# Side-chain recognition between a minibinder and an Smr domain-containing protein

The target was an Smr domain-containing protein from Oscillospiraceae.

Target sequence: MREHSGILTVDLHGKNVYQARVTVDALLRRAGGGVYRIRLIHGHHGGTALRDFLRQEYAGHPKVRRLILSPDGGTTDLVLRAFC

Starting minibinder sequence: QDLWEIFVSALPKSEDELLSTMMTIANNASASRRTKRRLRRRARRKVRRVRRKLRKAKKIGEDALENELFLVLGQYIDEVEDEIEAEQEEQQQ

Structure prediction before any mutation:
């Protein structure tokens, strides 16, 4: 996991859907105020289960403004809600 | 910070690995020696419960084992962060 310029990048490779949920829920619960985007690296070759789960589970999350899937399908970004 | 890197990069495969990871988290917590000692004691207690639970589930699959270990780790990191926040608030009064 690495935080850089308000983007928190996390590699979910090797985690199953259950473990990914535990991880992402914790990140959303504990992300500092300087984090506006969580980038989740999951790939697509080993299956679409993680990609599909992330979209289904987090599109409506209170802290998530929207999801952005990378063009190659291997990364999903959670754009976090900002207050203005 | 470093605690979150430890948590998200960990994938314990055994009760012993879970304990080792939780001890590393406690030792790296930005907290007093008393609080770290309490967190280490809590880690040992959690592993004892996991060992008992898994012993009763004699034929647990690898996925179920790993999921249980990871769930407990996630609970532990939350408790560690809560303790750090509470201690910091007390110090700022």

All structures and outcomes described here were computed, and none was measured in an experiment.

## 1. Glu66Arg

In silico, Glu66Arg lowered affinity for the target relative to the starting design. Glu66, in the binder's fourth helix, had only grazed target Gln19, yet with arginine there the binder could not be placed reliably. So marginal a contact did not explain the loss, although the reversed charge or longer side chain may have contributed. The starting design remained the running best.

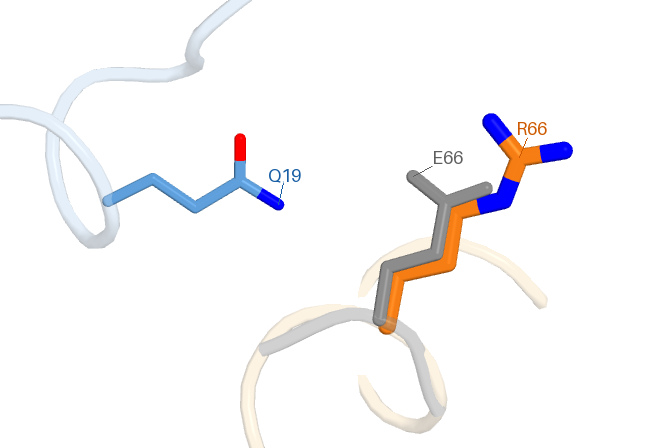
Glu66Arg beside target Gln19, with the old side chain in gray, the new one in orange and the target residue in blue. Only one of the repeated predictions is pictured each time, with dashes for its possible hydrogen bonds; the discussion ignores those that don't recur across predictions.

## 2. Asp63Glu

Asp63Glu was predicted to strengthen binding. Asp63, in the binder's fourth helix, had made no steady contact, whereas glutamate just reached Asn16 in a target loop. The extra methylene group probably brought the same negative charge closer to the asparagine amide, a suitable hydrogen-bond donor. This candidate became the running best.

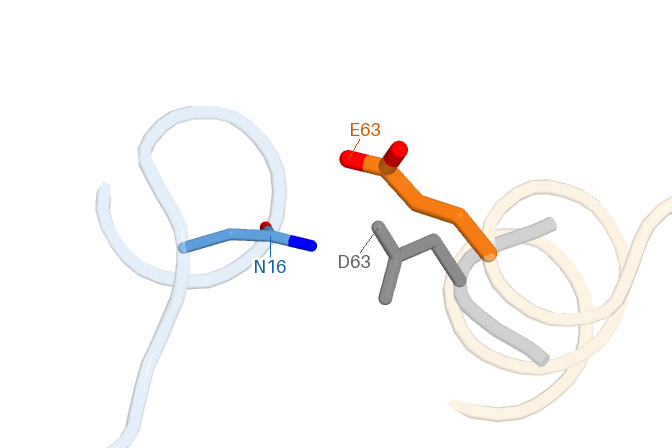
Asp63Glu shown with target Asn16.

## 3. Asp2Asn

For Asp2Asn, the prediction was essentially no change from the running best. Neither aspartate nor asparagine at this position in the binder's first helix engaged the target consistently, so removing the charge presumably disturbed little. The substitution was not carried forward.

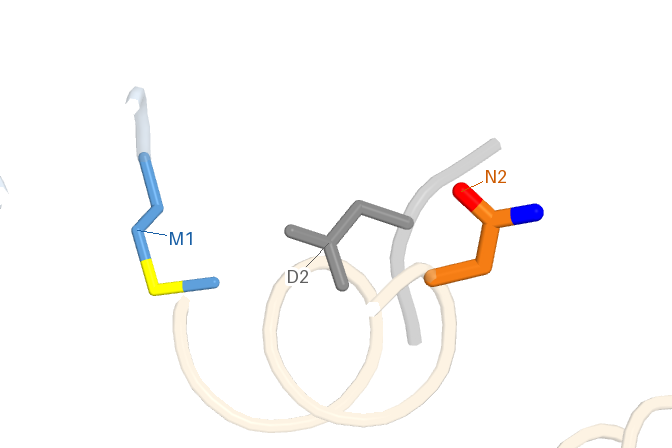
Asp2Asn shown with target Met1.

## 4. Leu71Val

By computation, Leu71Val lowered affinity sharply. Leu71, in the binder's fourth helix, had rested against target Tyr18, and the valine candidate had no dependable bound arrangement. Valine is also hydrophobic, but it is shorter and branches next to the backbone, so it may have fallen short of the aromatic ring while suiting the helix less well. Leucine was kept.

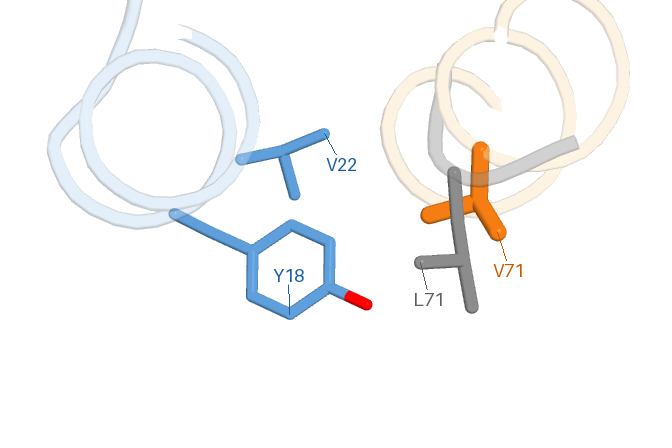
Leu71Val shown with target Tyr18 and Val22.

## 5. Asp82Asn

Asp82Asn left predicted binding about the same. Asp82, in the binder's fourth helix, had formed a salt bridge with target Arg30, and asparagine replaced it with a hydrogen bond to the same residue. A neutral polar partner apparently served the arginine about as well as a charged one here. The running best retained aspartate.

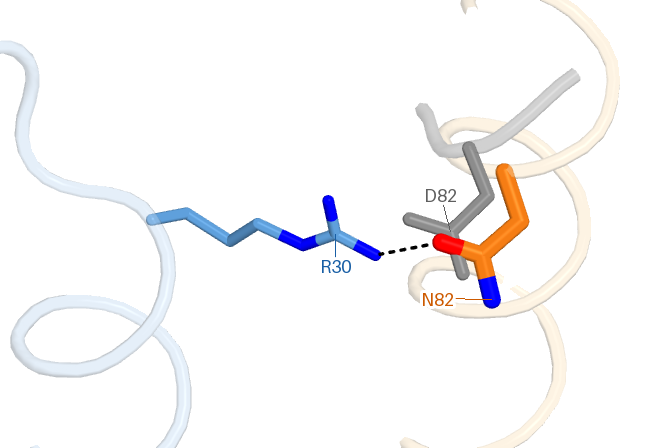
Asp82Asn shown with target Arg30.

## 6. Phe70Thr

Phe70Thr was computed to be a large regression from the running best. From the binder's fourth helix, Phe70 had lain against target Lys15, Gln19 and Val22; with threonine, no convincing complex emerged. A phenyl ring can cover both a valine and the hydrocarbon portions of polar side chains, a surface probably too broad for small, polar threonine. The substitution was dropped.

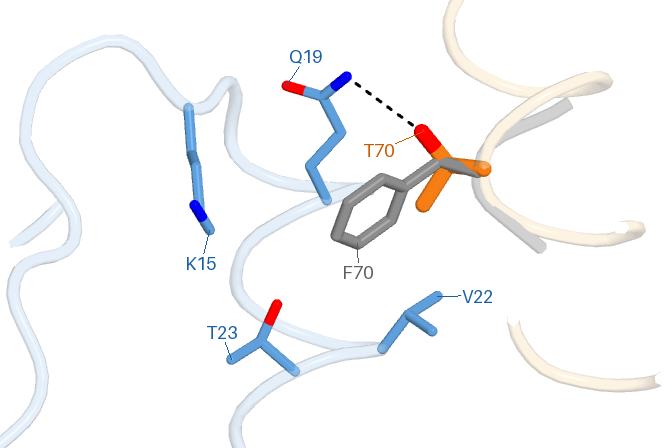
Phe70Thr shown with target Lys15, Gln19, Val22 and Thr23.

## 7. Phe7Asn

In silico, Phe7Asn greatly reduced affinity. Phe7, in the binder's first helix, had packed against target Thr23, and its replacement left the binder's placement uncertain. The ring likely offered the threonine a nonpolar surface that a short amide could not reproduce. Phenylalanine stayed in the running best.

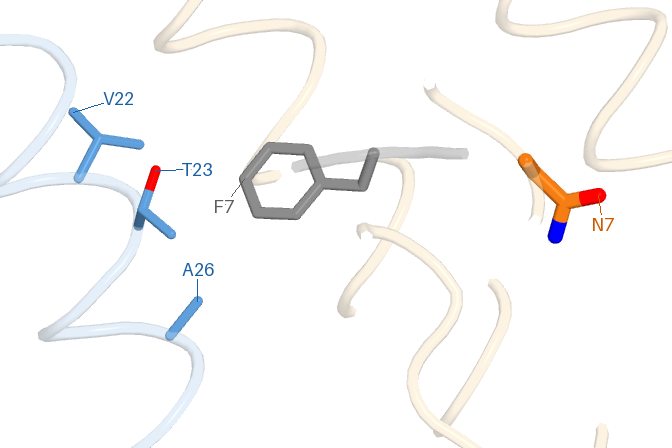
Phe7Asn, laid onto the earlier design's pose, with target Val22, Thr23 and Ala26.

## 8. Asn67Ile

Asn67Ile was predicted to weaken binding severely. Asn67, in the binder's fourth helix, had hydrogen-bonded to target Asn16 while leaning on target Tyr18. No trustworthy contacts could be assigned to isoleucine. Its side chain cannot form hydrogen bonds, which suggested that this site needed a polar partner more than added hydrophobic bulk. Asparagine was retained.

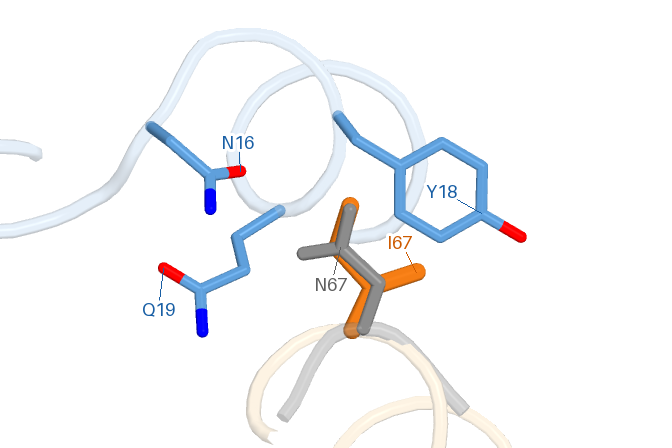
Asn67Ile shown with target Asn16, Tyr18 and Gln19.

## 9. Asp82Leu

Asp82Leu was a predicted step down from the running best. The salt bridge to target Arg30 disappeared, and leucine found no lasting contact in exchange. Binder Asp78 and Glu85, on the same helix, also lost their salt bridges to that arginine. Since asparagine had been tolerated at position 82, the likely cost was the loss of a polar group that helped hold the arginine among its partners. Leucine was not adopted.

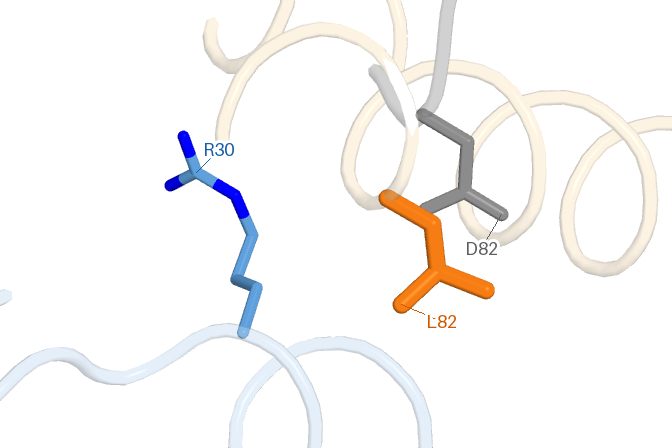
Asp82Leu shown with target Arg30.

## 10. Glu66Thr/Phe70Trp/Glu81Asp

Computed affinity fell steeply with Glu66Thr/Phe70Trp/Glu81Asp. All three positions lay in the binder's fourth helix: Glu66 had brushed target Gln19, Glu81 had brushed target Arg30, and Phe70 had covered target Lys15, Gln19 and Val22. The candidate gave no well-defined complex. Tryptophan may have been too bulky for the phenylalanine site, but its effect could not be separated from the others. None was kept.

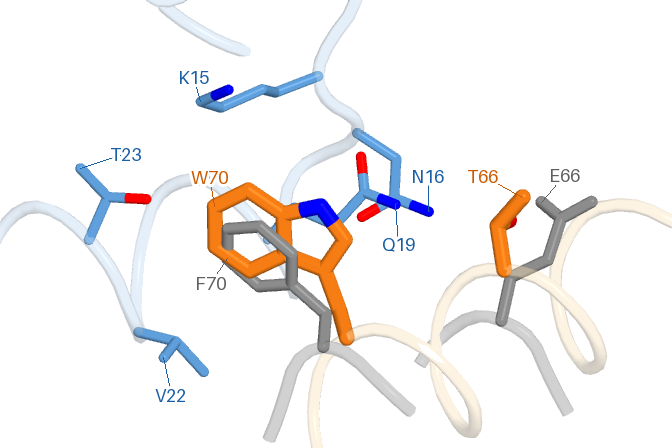
Phe70Trp and Glu66Thr shown with target Lys15, Asn16, Gln19, Val22 and Thr23.

## 11. Ala10Gly/Arg34Lys/Phe70Thr

Ala10Gly/Arg34Lys/Phe70Thr greatly weakened modelled binding, and the bound geometry became uncertain. Ala10, in a binder loop, had lightly touched target Lys15, while Arg34, in the binder's third helix, had no regular partner on the target. Phe70Thr alone had already caused a large loss in candidate 6, so removal of the ring was probably explanation enough. The effects of the other two remained unknown, and the running best stood.

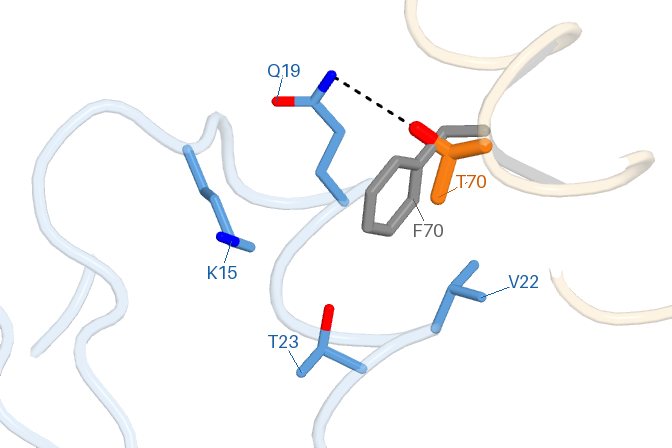
Phe70Thr from this candidate, with target Lys15, Gln19, Val22 and Thr23.

## 12. Asp78Leu

Asp78Leu was a predicted improvement on the running best. Asp78, in the binder's fourth helix, had formed salt bridges with target Arg29 and Arg30. Leucine instead packed against Ala26 and Arg29 on the target helix. Binder Phe7 also gained contact with target Ala26, while binder Asp82 lost its salt bridge to target Arg30.

An alanine methyl group and the aliphatic stem of an arginine can form a nonpolar patch within a charged surface. Covering that patch appeared to be worth more than the ion pairs given up, perhaps because water competes well for exposed charges. Asp78Leu joined Asp63Glu in the running best.

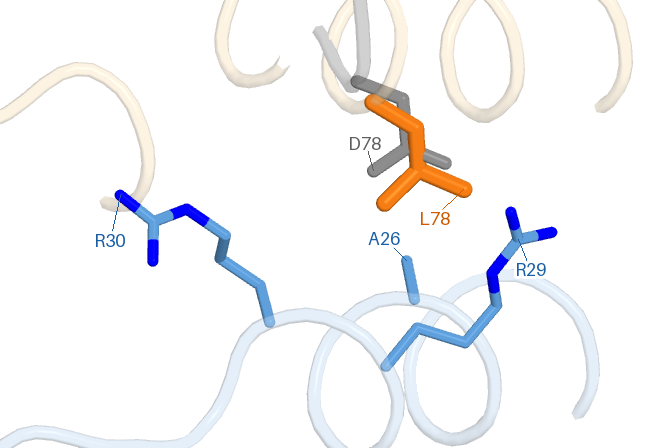
Asp78Leu shown with target Ala26, Arg29 and Arg30.

## 13. Phe7Leu/Glu63Arg/Glu85Asp

In silico, Phe7Leu/Glu63Arg/Glu85Asp lowered affinity by a wide margin. Binder Phe7 had been lying against target Thr23 and Ala26, binder Glu63 had just reached target Asn16, and binder Glu85 by then had no steady contact. The new side chains could not be located reliably on the target. Loss of the ring and reversal of the charge at position 63 were both plausible causes, though neither was isolated. All three substitutions were discarded.

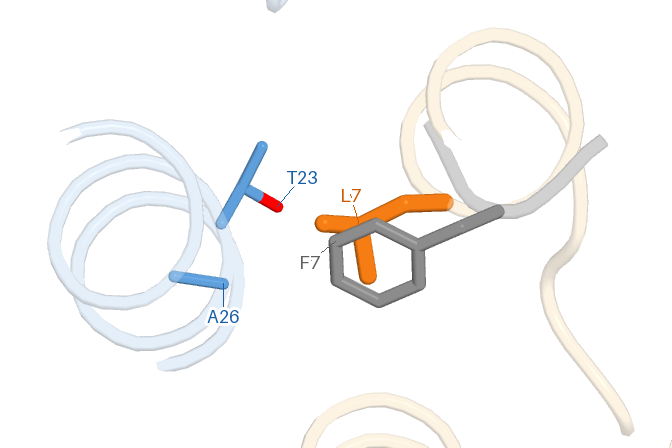
Phe7Leu shown with target Thr23 and Ala26.

## 14. Phe7Arg/Phe70Met/Gly74Ser

Phe7Arg/Phe70Met/Gly74Ser was predicted to weaken binding substantially, and yielded no credible binding mode. It removed the binder's Phe7 ring from target Thr23 and Ala26, and its Phe70 ring from target Lys15, Gln19 and Val22. It also added a side chain where Gly74, in the binder's fourth helix, had skimmed target Val22. Lost aromatic packing, a misplaced charge or crowding could each have contributed. The running best was unchanged.

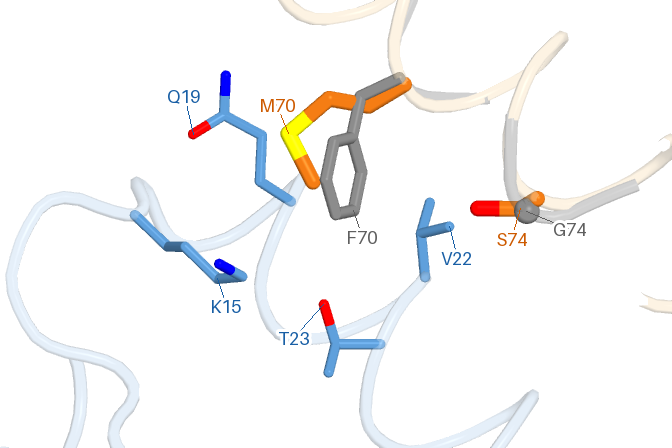
Phe70Met and Gly74Ser, laid onto the earlier design's pose, with target Lys15, Gln19, Val22 and Thr23.

## 15. Trp4Phe/Glu5Ser/Glu81Asp

For Trp4Phe/Glu5Ser/Glu81Asp, the prediction was an advance on the running best. In the binder's first helix, Phe4 nestled against target Met1, Ala26, Leu27 and Arg30, as tryptophan had. Binder Glu5 had only grazed target Met1, whereas serine hydrogen-bonded to its backbone. In the fourth helix, binder Glu81 had by this stage acquired packing and a salt bridge with target Arg30, and aspartate preserved both.

The serine hydrogen bond was the most visible difference, but a smaller ring or shorter acid might also have fitted better, so the gain could be assigned only to the group. All three substitutions entered the running best.

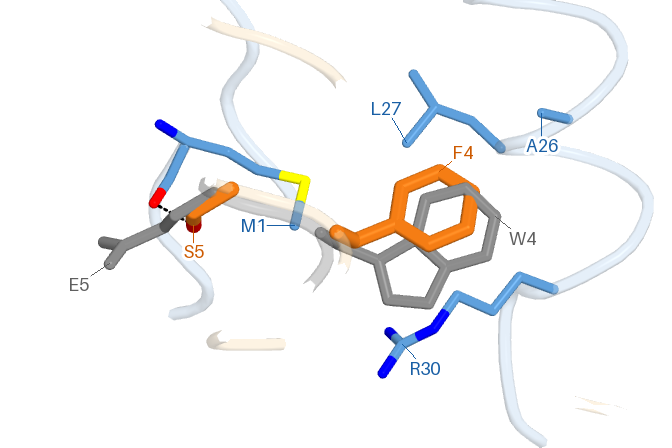
Trp4Phe and Glu5Ser shown with target Met1, Ala26, Leu27 and Arg30.

## 16. Phe4Tyr/Ser5Ile/Asn67Gly

By computation, Phe4Tyr/Ser5Ile/Asn67Gly reduced affinity drastically, leaving the complex poorly defined. Tyrosine added a hydroxyl to the ring that had occupied the largely nonpolar site at target Met1, Ala26, Leu27 and Arg30. Isoleucine removed the hydroxyl available to the backbone of target Met1. Glycine, a poor helix former, replaced binder Asn67, which had been hydrogen-bonding to target Asn16 and Gln19 and touching target Tyr18. Any of these could have been costly, and none was carried forward.

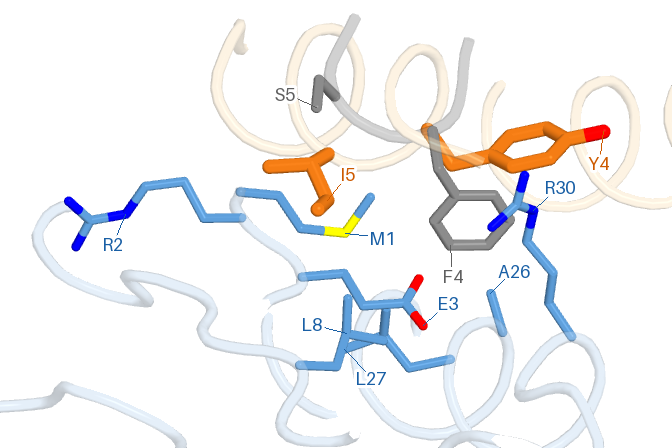
Phe4Tyr and Ser5Ile, laid onto the earlier design's pose, with target residues including Met1, Ala26, Leu27 and Arg30.

## 17. Val8Ile/Glu66Ile/Phe70Arg

Val8Ile/Glu66Ile/Phe70Arg made predicted binding much weaker. Val8, in the binder's first helix, had packed against Val10 in a target strand and made a backbone hydrogen bond with target Lys15. Binder Glu66 had scarcely met target Gln19, and binder Phe70 had rested on target Gln19 and Val22. No reliable arrangement replaced these contacts. The loss resembled those of the other candidates lacking Phe70, although either isoleucine might have added to it. The candidate was set aside.

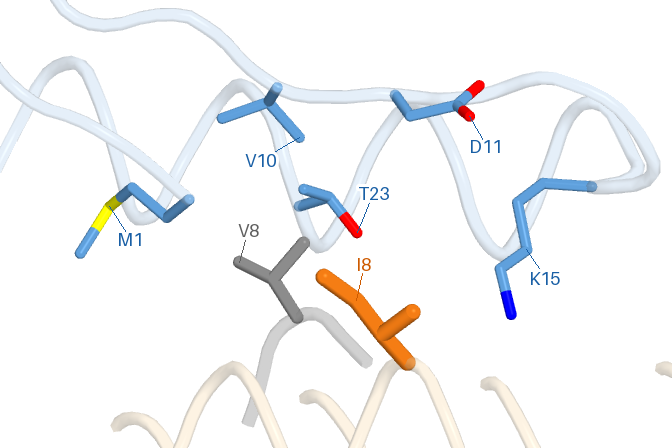
Val8Ile shown with target Met1, Val10, Asp11, Lys15 and Thr23.

## The best design

Candidate 15 was the best overall, differing from the start by Trp4Phe/Glu5Ser/Asp63Glu/Asp78Leu/Glu81Asp. It ranked far above the starting design, and its interface was predicted with confidence. In that complex, binder Glu63 formed a hydrogen bond with target Asn16.

Final sequence: QDLFSIFVSALPKSEDELLSTMMTIANNASASRRTKRRLRRRARRKVRRVRRKLRKAKKIGEEALENELFLVLGQYILEVDDEIEAEQEEQQQ

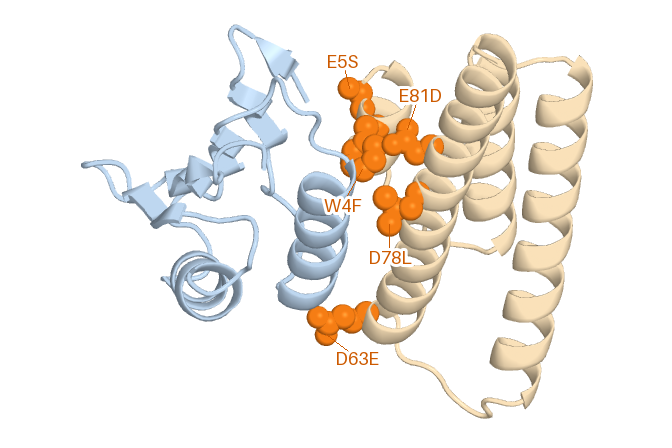
The whole final complex, with the target in pale blue, the binder in pale orange and the side chains that differ from the start as orange spheres.

## What the target wanted from a binder

The predictions favored nonpolar packing from the binder's first and fourth helices. The first supplied Phe4 against target Met1, Ala26, Leu27 and Arg30, Phe7 against target Thr23 and Ala26, and Val8 against target Val10. The fourth supplied Phe70 against target Gln19 and Val22, Leu71 against target Tyr18, and Leu78 against target Ala26 and Arg29, where leucine was preferred to a salt-bridging aspartate.

Around this packing, they favored well-placed polar groups: binder Asn67 for target Asn16 and Gln19, and glutamate over aspartate at binder position 63. The best design also paired its Ser5 with the backbone of target Met1 and its Asp81 with target Arg30, although binder positions 4, 5, 8 and 81 were never varied alone. While binder position 82 engaged target Arg30, either an acid or an amide sufficed.

The changes to avoid, according to the predictions, were small polar residues in place of binder Phe7 or Phe70, valine at 71, isoleucine at 67, leucine at 82 and arginine at 66. Every candidate that replaced binder Phe7, Asn67, Phe70 or Leu71 was predicted to bind far more weakly, making these the side chains most clearly worth preserving.